Designing a minibinder against a bAvd-like domain-containing protein

Target sequence: MDNLQLRQRIVRSMIRVSERTANMRKPEKFEYRKHMTAAFMDMLELCIEANRARGSRRAELQNKMDTKLDVLRSLVDTAVSPEDRLISPGLHEIWSKELNEIGRMLGGWKKSNE

Starting binder sequence: DSKMERIFEVFKEYFKEKGVSEEIIEKLEKKKEEIESSNLSEEEKEEAKIDFYFDLGKLYLKVEEEEEKQ

Here is the predicted structure of the unmutated complex.
């Protein structure tokens, strides 16, 4: 199955996060943007390679994508924390929903391997 | 190899498969090399890498949108 929508969702989410954080001025924002962007790009790299792979190699790459998604979830949760307050609760909800959609698409793709 | 180099190689293969011109790919490769060989501080290099990843993502979306029209 073509994972076009999954790839597009990953990239669109990365771009949106990058645009929303570009003008934040706290020092923590640079490290936050760095980690978010790296995790999105890692997940996209894995997605492209998993699309070319079959069998256990594909499953391995997809599991690594789950790990990157968990990193992104943790980063989004940390950003809304009272200590950091890098994003609003409203933005946290929007990004959490986007990450959950990516997770649902990834889960569906993993089941199709069978 | 560095993370940026590994990621770029995956995107380069993808762009070639989708028919992106060699001129555009070479431009991206030169940008990557400029970042790697720069006299920038480590923090400045990381910022440039983020911008480079953003450029890759935007081209990726443009390529995908062109395919959807066909």
């Amino acid at each position: 199955m073509d994972n076009l929508q999954l790839r597009q969702r990953i990239v669109r989410s990365m771009i949106r996060v990058s645009e929303r954080t570009a003008n934040m001025r706290k020092p923590e924002k640079f490290e936050y943007r760095k980690h978010m962007t790296a995790a999105f790009m890692d997940m996209l790299e894995l997605c492209i390679e998993a699309n070319r792979a079959r069998g256990s190699r594909r499953a391995e790459l997809q599991n690594k994508m789950d790990t990157k998604l968990d990193v992104l979830r943790s980063l989004v949760d940390t950003a809304v924390s009272p200590e950091d307050r890098l994003i609003s609760p409203g933005l946290h909800e929007i990004w959490s929903k986007e990450l959950n959609e990516i997770g649902r698409m990834l889960g569906g793709w993993k089941k199709s391997n069978e | 190899d560095s993370k940026m180099e590994r990621i770029f190689e995956v995107f380069k293969e993808y762009f070639k498969e989708k028919g992106v011109s060699e001129e555009i790919i070479e431009k991206l490769e030169k940008k990557k090399e400029e970042i790697e060989s720069s006299n920038l501080s480590e923090e400045e290099k990381e910022e440039a890498k983020i911008d480079f990843y953003f450029d890759l993502g935007k081209l990726y979306l443009k390529v995908e949108e062109e395919e959807e029209k066909q």

Every structure and outcome below is a computer prediction, and none has been measured.

1. Could you tell me whether K3M with L61M improves the binder's affinity for the target? No, predicted affinity drops. The binder's Lys3, in helix 1, forms a salt bridge with target Asp42, while its Leu61, in helix 3, rests against target Gln8, Val11 and Arg12. Methionine has neither lysine's charge nor leucine's branched shape, so either swap could be responsible. The variant cannot be placed reliably on the target, and the starting design stays.

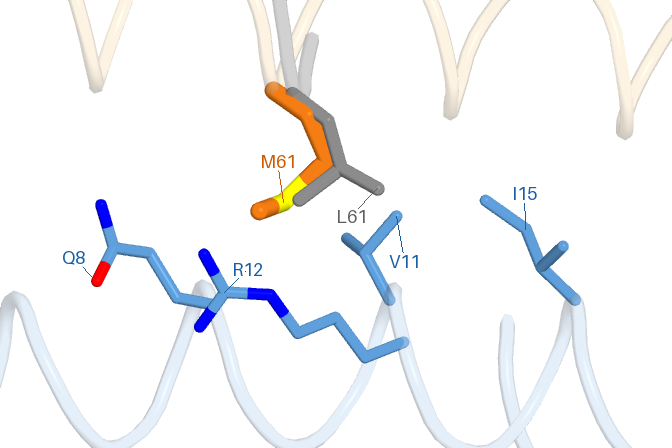
L61M beside target Gln8, Val11 and Arg12, with the old side chain gray, the new one orange and target residues blue. In every panel, a dashed line is a polar contact in that particular model; some don't hold up in repeat predictions, and the text doesn't count them.

2. How would you describe the impact of V10M with L61W on binding? Negative, by prediction, so neither is kept. The binder's Val10, in helix 1, lies against target Glu45 and Ile48. Both swaps add bulk, and tryptophan may be too large for the spot by target Val11, although without a dependable pose this remains a guess.

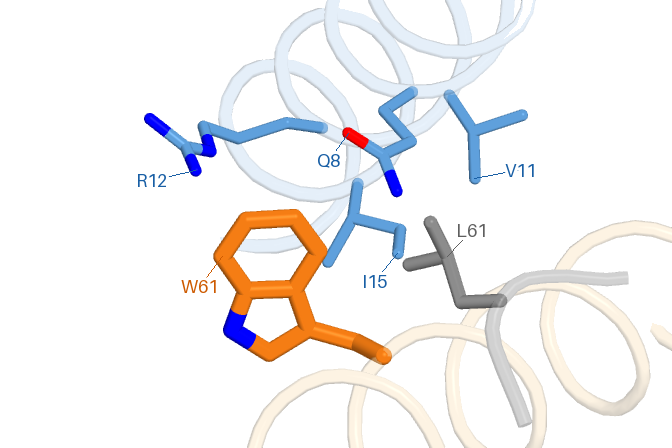
L61W with target Gln8, Val11, Arg12 and Ile15.

3. Does K3R with V10R hurt binding? No, predicted binding is essentially unchanged. The binder's Arg3 keeps the bridge to target Asp42 and reaches Ala38, while its Arg10 pairs with target Glu45 and Glu49. Exposed salt bridges often barely repay the cost of shedding water, which may be why the added ones bring no gain. The starting design stays.

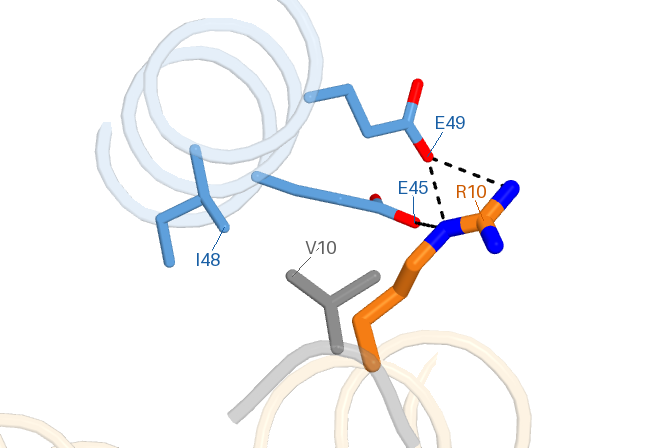
V10R with target Glu45, Ile48 and Glu49.

4. True or false: the variant with E13Q, E46M, Y53E and Y60E binds less tightly than the best design so far. True, it is predicted to bind less tightly, and it is set aside. Originally, binder Glu13 pairs with target Arg52, and the binder's Glu46, Tyr53 and Tyr60 cover target residues including Phe30, Met41 and Val11, respectively. Losing a charge pair and two rings could be costly, but no clear pose emerges to show which matters.

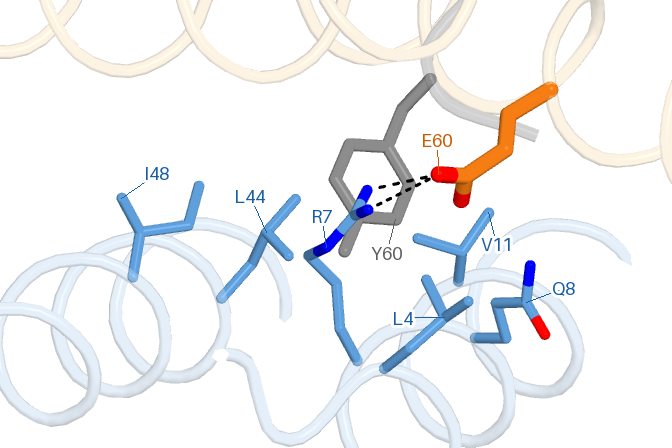
Y60E with target Arg7, Val11, Leu44 and Ile48.

5. Could you say whether E46R with E68P improves affinity? No, computed affinity falls, and both are dropped. In helix 3, binder Glu46 lies against target Phe30 and Lys34, and binder Glu68 touches target Leu4 and hydrogen-bonds to Gln8. Arginine might repel that lysine, and proline might fray the helix end, though the variant's placement is too uncertain to confirm either.

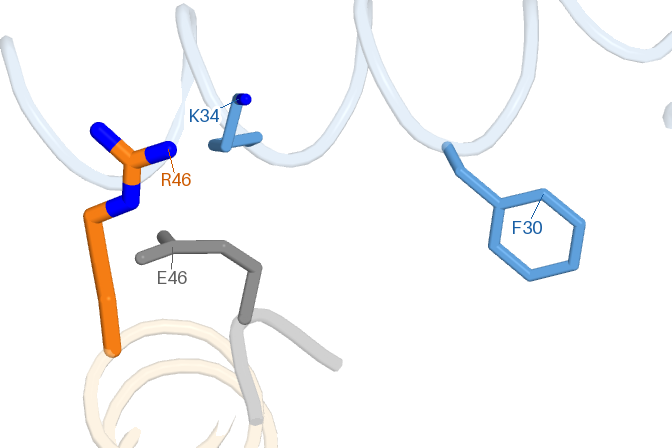
E46R with target Phe30 and Lys34.

6. What impact do R6E and E64R have on binding? A strongly negative one is predicted, so neither is kept. Binder Arg6 bridges to target Glu45, and binder Glu64 to target Arg7. Reversing both charges would turn two attractions into repulsions, a plausible cause even though no trustworthy pose is available.

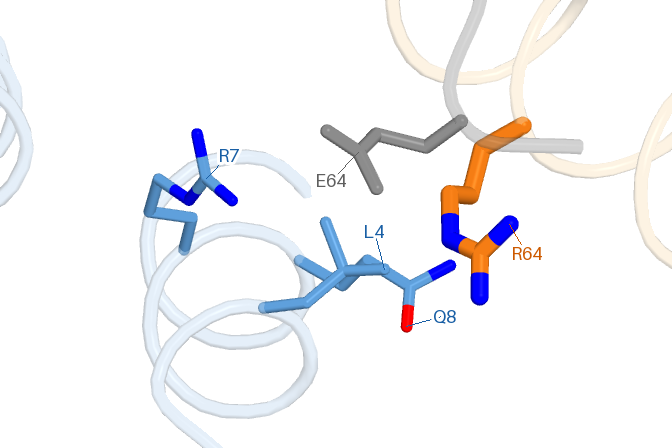
E64R with target Leu4, Arg7 and Gln8.

7. Does R6L with E47I hurt binding? No, it is predicted to help, and both swaps carry forward. Binder position 6 trades its bridge to target Glu45 for a nonpolar contact with target Ile48. Binder Ile47, in helix 3, meets target Phe30 as the glutamate did, but probably suits an aromatic ring better. The binder also shifts, its Phe11 leaving target Met41 and Ile48 for Val11, so the gain cannot be assigned to one contact.

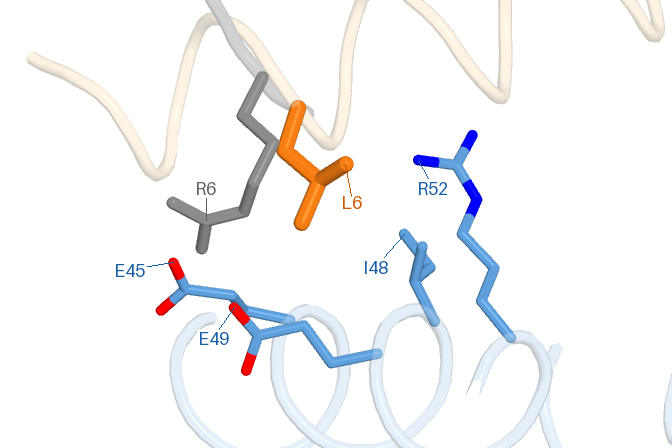
R6L with target Glu45 and Ile48, the old binder overlaid on the new pose.

8. True or false: adding E43Q, F54V, E64T and E68Q loosens binding relative to the best design so far. False; modelled binding is far tighter, and all four are kept. The binder shifts again, and its Gln43 finds target Phe30, where glutamate had no lasting partner. Binder Val54 keeps target Ile15 but gives up Ser18. Binder positions 64 and 68 leave target Arg12, losing a salt bridge from 64, and each now touches target Leu4 and hydrogen-bonds to Gln8. Neutral side chains may sit more comfortably beside these nonpolar residues, but no swap is tested alone.

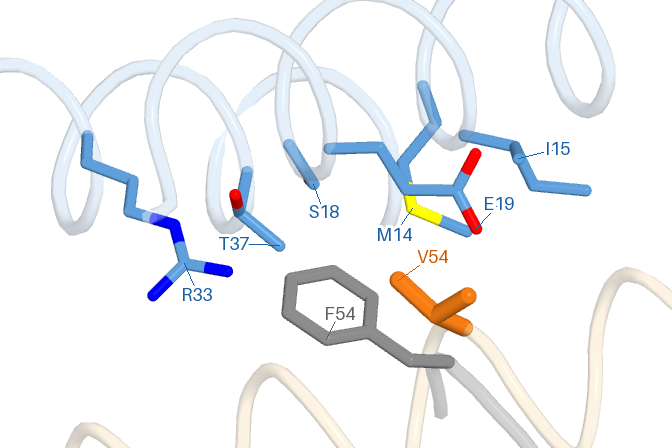
F54V with target Ile15, Ser18 and Glu19.

9. Would you tell me whether I50V with E65Y improves affinity? No, predicted affinity drops sharply, and both are discarded. In helix 3, binder Ile50 spans target Phe30, Arg33 and Thr37, and the shorter valine misses Phe30. Binder Glu65 bridges to target Arg12, whereas tyrosine only grazes target Gln8. Either loss could contribute.

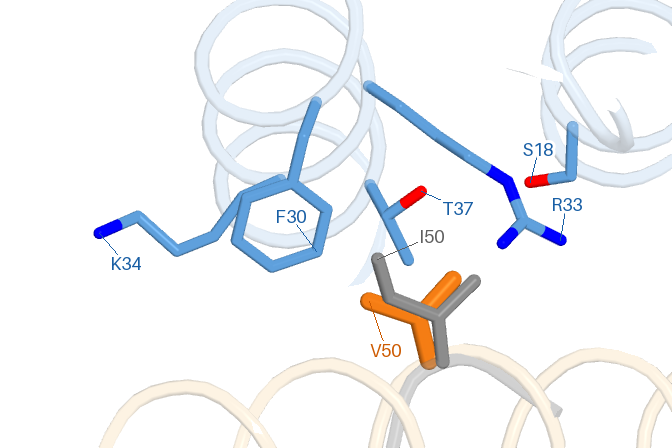
I50V with target Phe30, Arg33 and Thr37.

10. How would you describe the impact of I47F, I50Y, K58N and Y60K? Very negative, the prediction says, and none is kept. The binder's two isoleucines sit against target Phe30, where rings may crowd each other. Binder Lys58 lies along target Ile15 and pairs with Glu19, a salt bridge asparagine cannot make. Lysine in place of binder Tyr60 would bring positive charge near target Arg7. With no reliable pose, all these remain suspects.

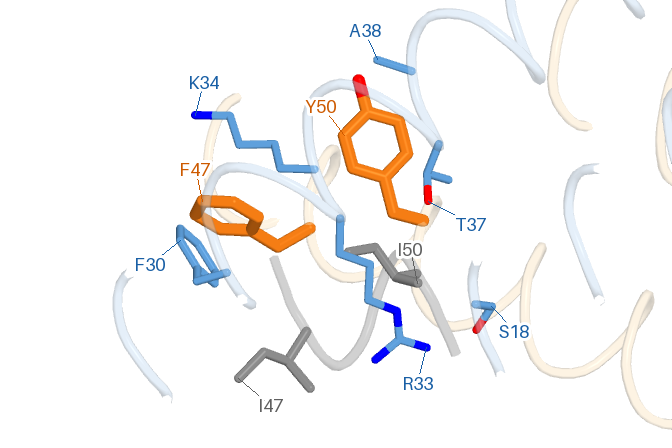
I50Y and I47F with target Phe30, Arg33 and Thr37.

11. Does G57A with T64S hurt binding? Yes, it hurts predicted binding, so both are dropped. Binder Ala57, in helix 3, settles against target Ile15, which glycine hardly reached. Binder Ser64 keeps the hydrogen bond to target Gln8 but loses threonine's packing against Leu4 and Gln8, and binder Val54 slips off target Ile15. These losses seem to outweigh alanine's new contact.

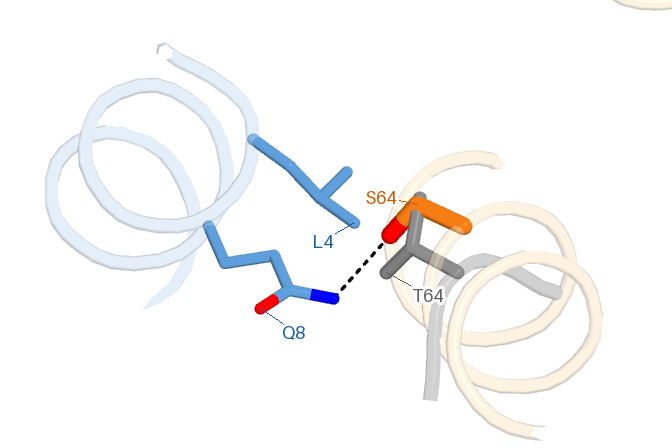
T64S with target Leu4 and Gln8.

12. True or false: the E46S, Y60E variant binds less tightly than the best design so far. False; computed binding is roughly equal. The short binder Ser46 only brushes target Phe30 and Lys34. Binder Glu60 gives up target Val11 but replaces tyrosine's hydrogen bond to target Arg7 with a salt bridge, which may offset the lost packing. Neither swap is adopted.

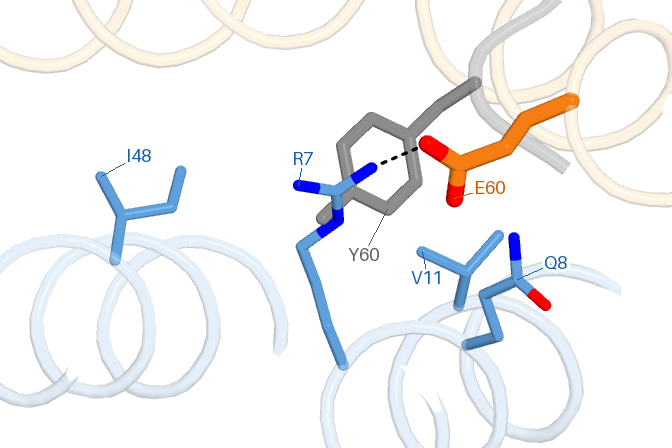
Y60E with target Arg7, Gln8 and Val11.

13. May I ask whether Y60F with Q68N improves affinity? No, modelled affinity declines, and neither is kept. Binder Phe60 lies against target Leu4, Arg7, Gln8 and Val11, but has no hydroxyl to bond with Arg7. Binder Asn68, one carbon shorter than glutamine, loses target Leu4 and the hydrogen bond to Gln8. The ring's broader contact apparently fails to make up for these losses.

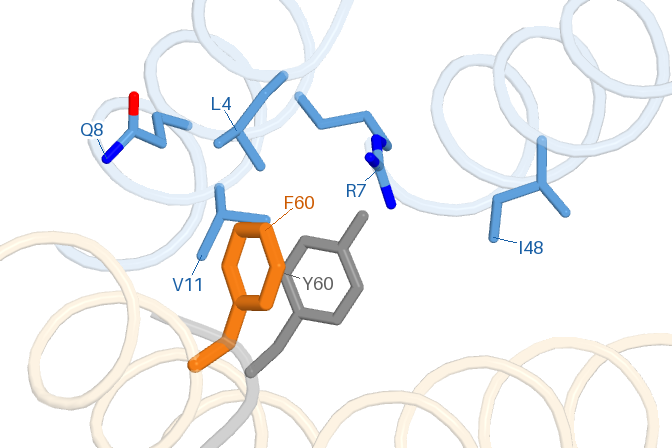
Y60F with target Leu4, Arg7, Gln8 and Val11.

14. What is the impact of L6F, Q43L, L61Q and E65L on binding? Negative, as modelled, so all four are dropped. Binder Phe6 spreads over target Glu45, Ile48 and Glu49, and binder Leu43 stays on target Phe30. However, binder Gln61 leaves leucine's seat on target Gln8, Val11 and Arg12 for Ile15, and binder Leu65 cannot bridge to target Arg12. The losses along helix 3 probably dominate.

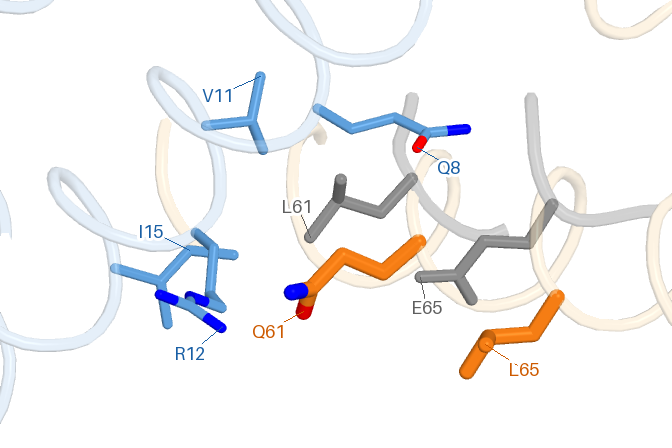
L61Q and E65L with target Gln8, Val11, Arg12 and Ile15.

15. Does K3Y with L6R hurt binding? No, predicted binding improves, and both carry forward. Binder Tyr3 replaces lysine's salt bridge with hydrogen bonds to target Asp42 and the backbone of Ala38. Where leucine merely skimmed target Glu45, the restored binder Arg6 bridges to both Asp42 and Glu45. This acidic patch seems to suit the pair, which cautions against crediting leucine for the gain in trial 7.

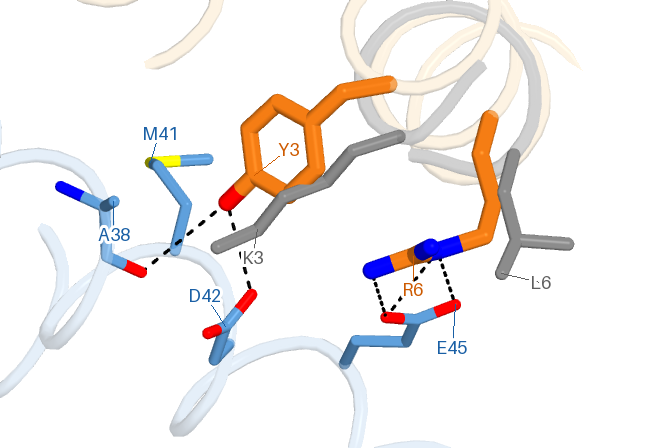
K3Y and L6R with target Ala38, Asp42 and Glu45.

16. True or false: the V10M, Y14L variant binds less tightly than the best design so far. False; binding is expected to be about equal, and neither is adopted. Binder Val10 touches only target Glu45, whereas methionine also reaches Leu44 and Ile48. Binder Leu14, in helix 1, meets target Ile48, replacing tyrosine's faint contact with Arg7. Binder Thr64 loses its packing against target Gln8, which might cancel these gains.

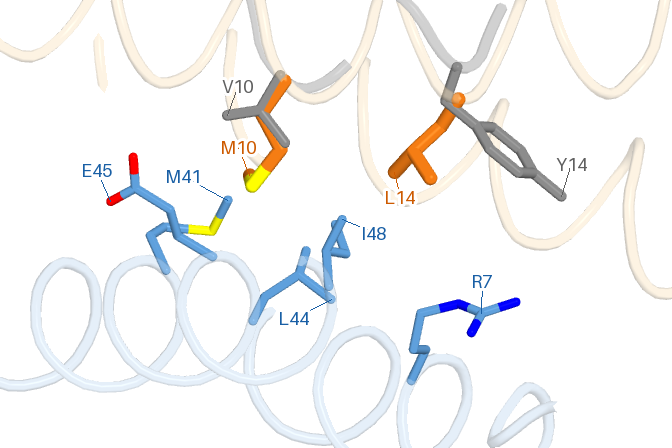
V10M and Y14L with target Arg7, Leu44, Glu45 and Ile48.

17. Could you tell me whether I7T with L61F improves affinity? No, predicted affinity falls steeply, and both are rejected. Binder Ile7, in helix 1, rests on target Met41, and threonine exchanges that contact for a hydrogen bond to target Glu45. Binder Phe61 retains target Gln8 but loses Val11 and Arg12. Both swaps give up nonpolar packing, a likely source of the decline.

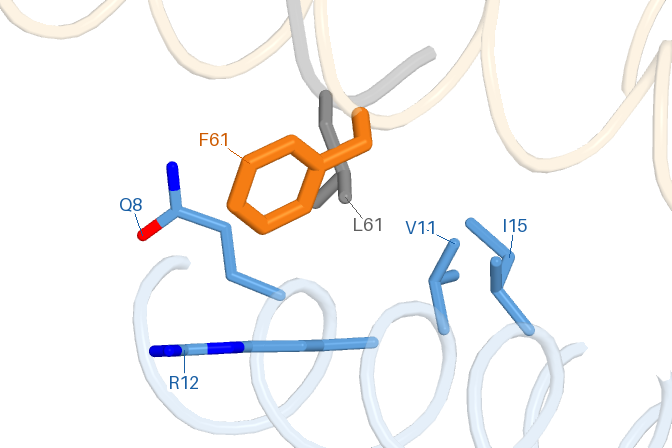
L61F with target Gln8, Val11 and Arg12.

18. How would you describe the impact of E9Q with E46M? Negligible, by prediction, so neither is kept. Binder position 9, in helix 1, has no consistent partner before or after. Binder Met46 covers target Phe30 and Lys34 just as glutamate did, suggesting that a negative charge is not essential there.

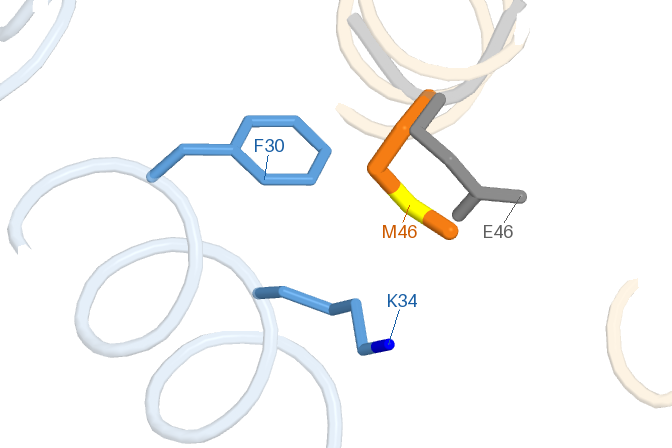
E46M with target Phe30 and Lys34.

19. Does M4F with V10M hurt binding? No, it helps predicted binding, and both are kept. Binder Met10 again extends beyond target Glu45 to Leu44 and Ile48, though binder Arg6 loses its bridge to target Asp42. Binder position 4, in helix 1, makes no lasting target contact as either residue. Since V10M brought no net gain alongside Y14L, the contacts alone do not explain this result.

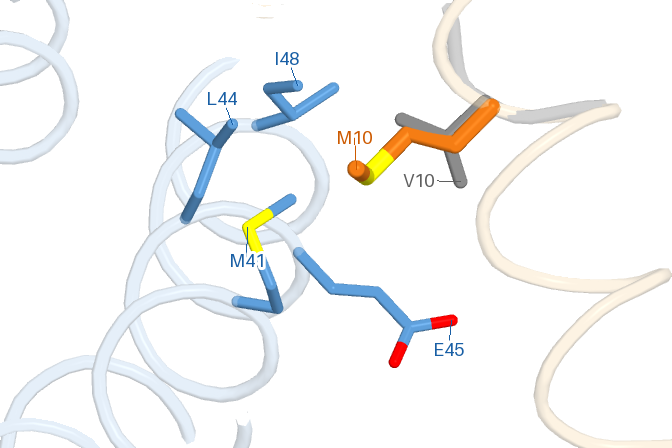
V10M with target Leu44, Glu45 and Ile48.

The design from trial 19 is the best overall, with a confidently modelled interface and far better predicted binding than the start. It carries K3Y, M4F, V10M, E43Q, E47I, F54V, E64T and E68Q, with position 6 back at arginine.

Final binder sequence: DSYFERIFEMFKEYFKEKGVSEEIIEKLEKKKEEIESSNLSEQEKEIAKIDFYVDLGKLYLKVTEEEQKQ

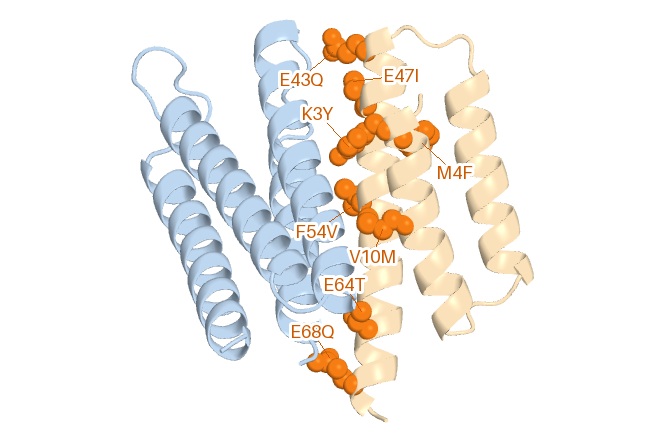
The whole final complex, with the target pale blue, the binder pale orange and side chains that differ from the start as orange spheres.

Every trial combines swaps, so what this target wants at each position is an inference. On binder helix 1, the predictions favor Tyr3 as a hydrogen-bond partner for target Ala38 and Asp42, and a positive Arg6 opposite target Glu45. Beside them, the binder's nonpolar Ile7, Met10 and Phe11 together cover target Met41, Leu44 and Ile48.

On helix 3, they favor surrounding target Phe30 with the binder's neutral Gln43 and branched Ile47 and Ile50, and placing its compact Val54 and Leu61 against target Ile15 and Val11. The binder's Asp51, Lys58 and Glu65 complement the charges of target Arg33, Glu19 and Arg12. Binder position 60 seems to need a polar partner for target Arg7, either tyrosine or possibly glutamate. The binder's uncharged Thr64 and Gln68 have enough reach to touch target Leu4 while hydrogen-bonding to Gln8. Binder position 46 appears tolerant of serine or methionine.

The predictions disfavor combinations that set like charges opposite each other, shorten binder positions 50, 64 or 68 from their final residues, make position 7 polar, or replace Leu61 or Glu65. Extra contacts alone do not guarantee tighter predicted binding, so the safer additions are those that preserve the existing packing and hydrogen bonds.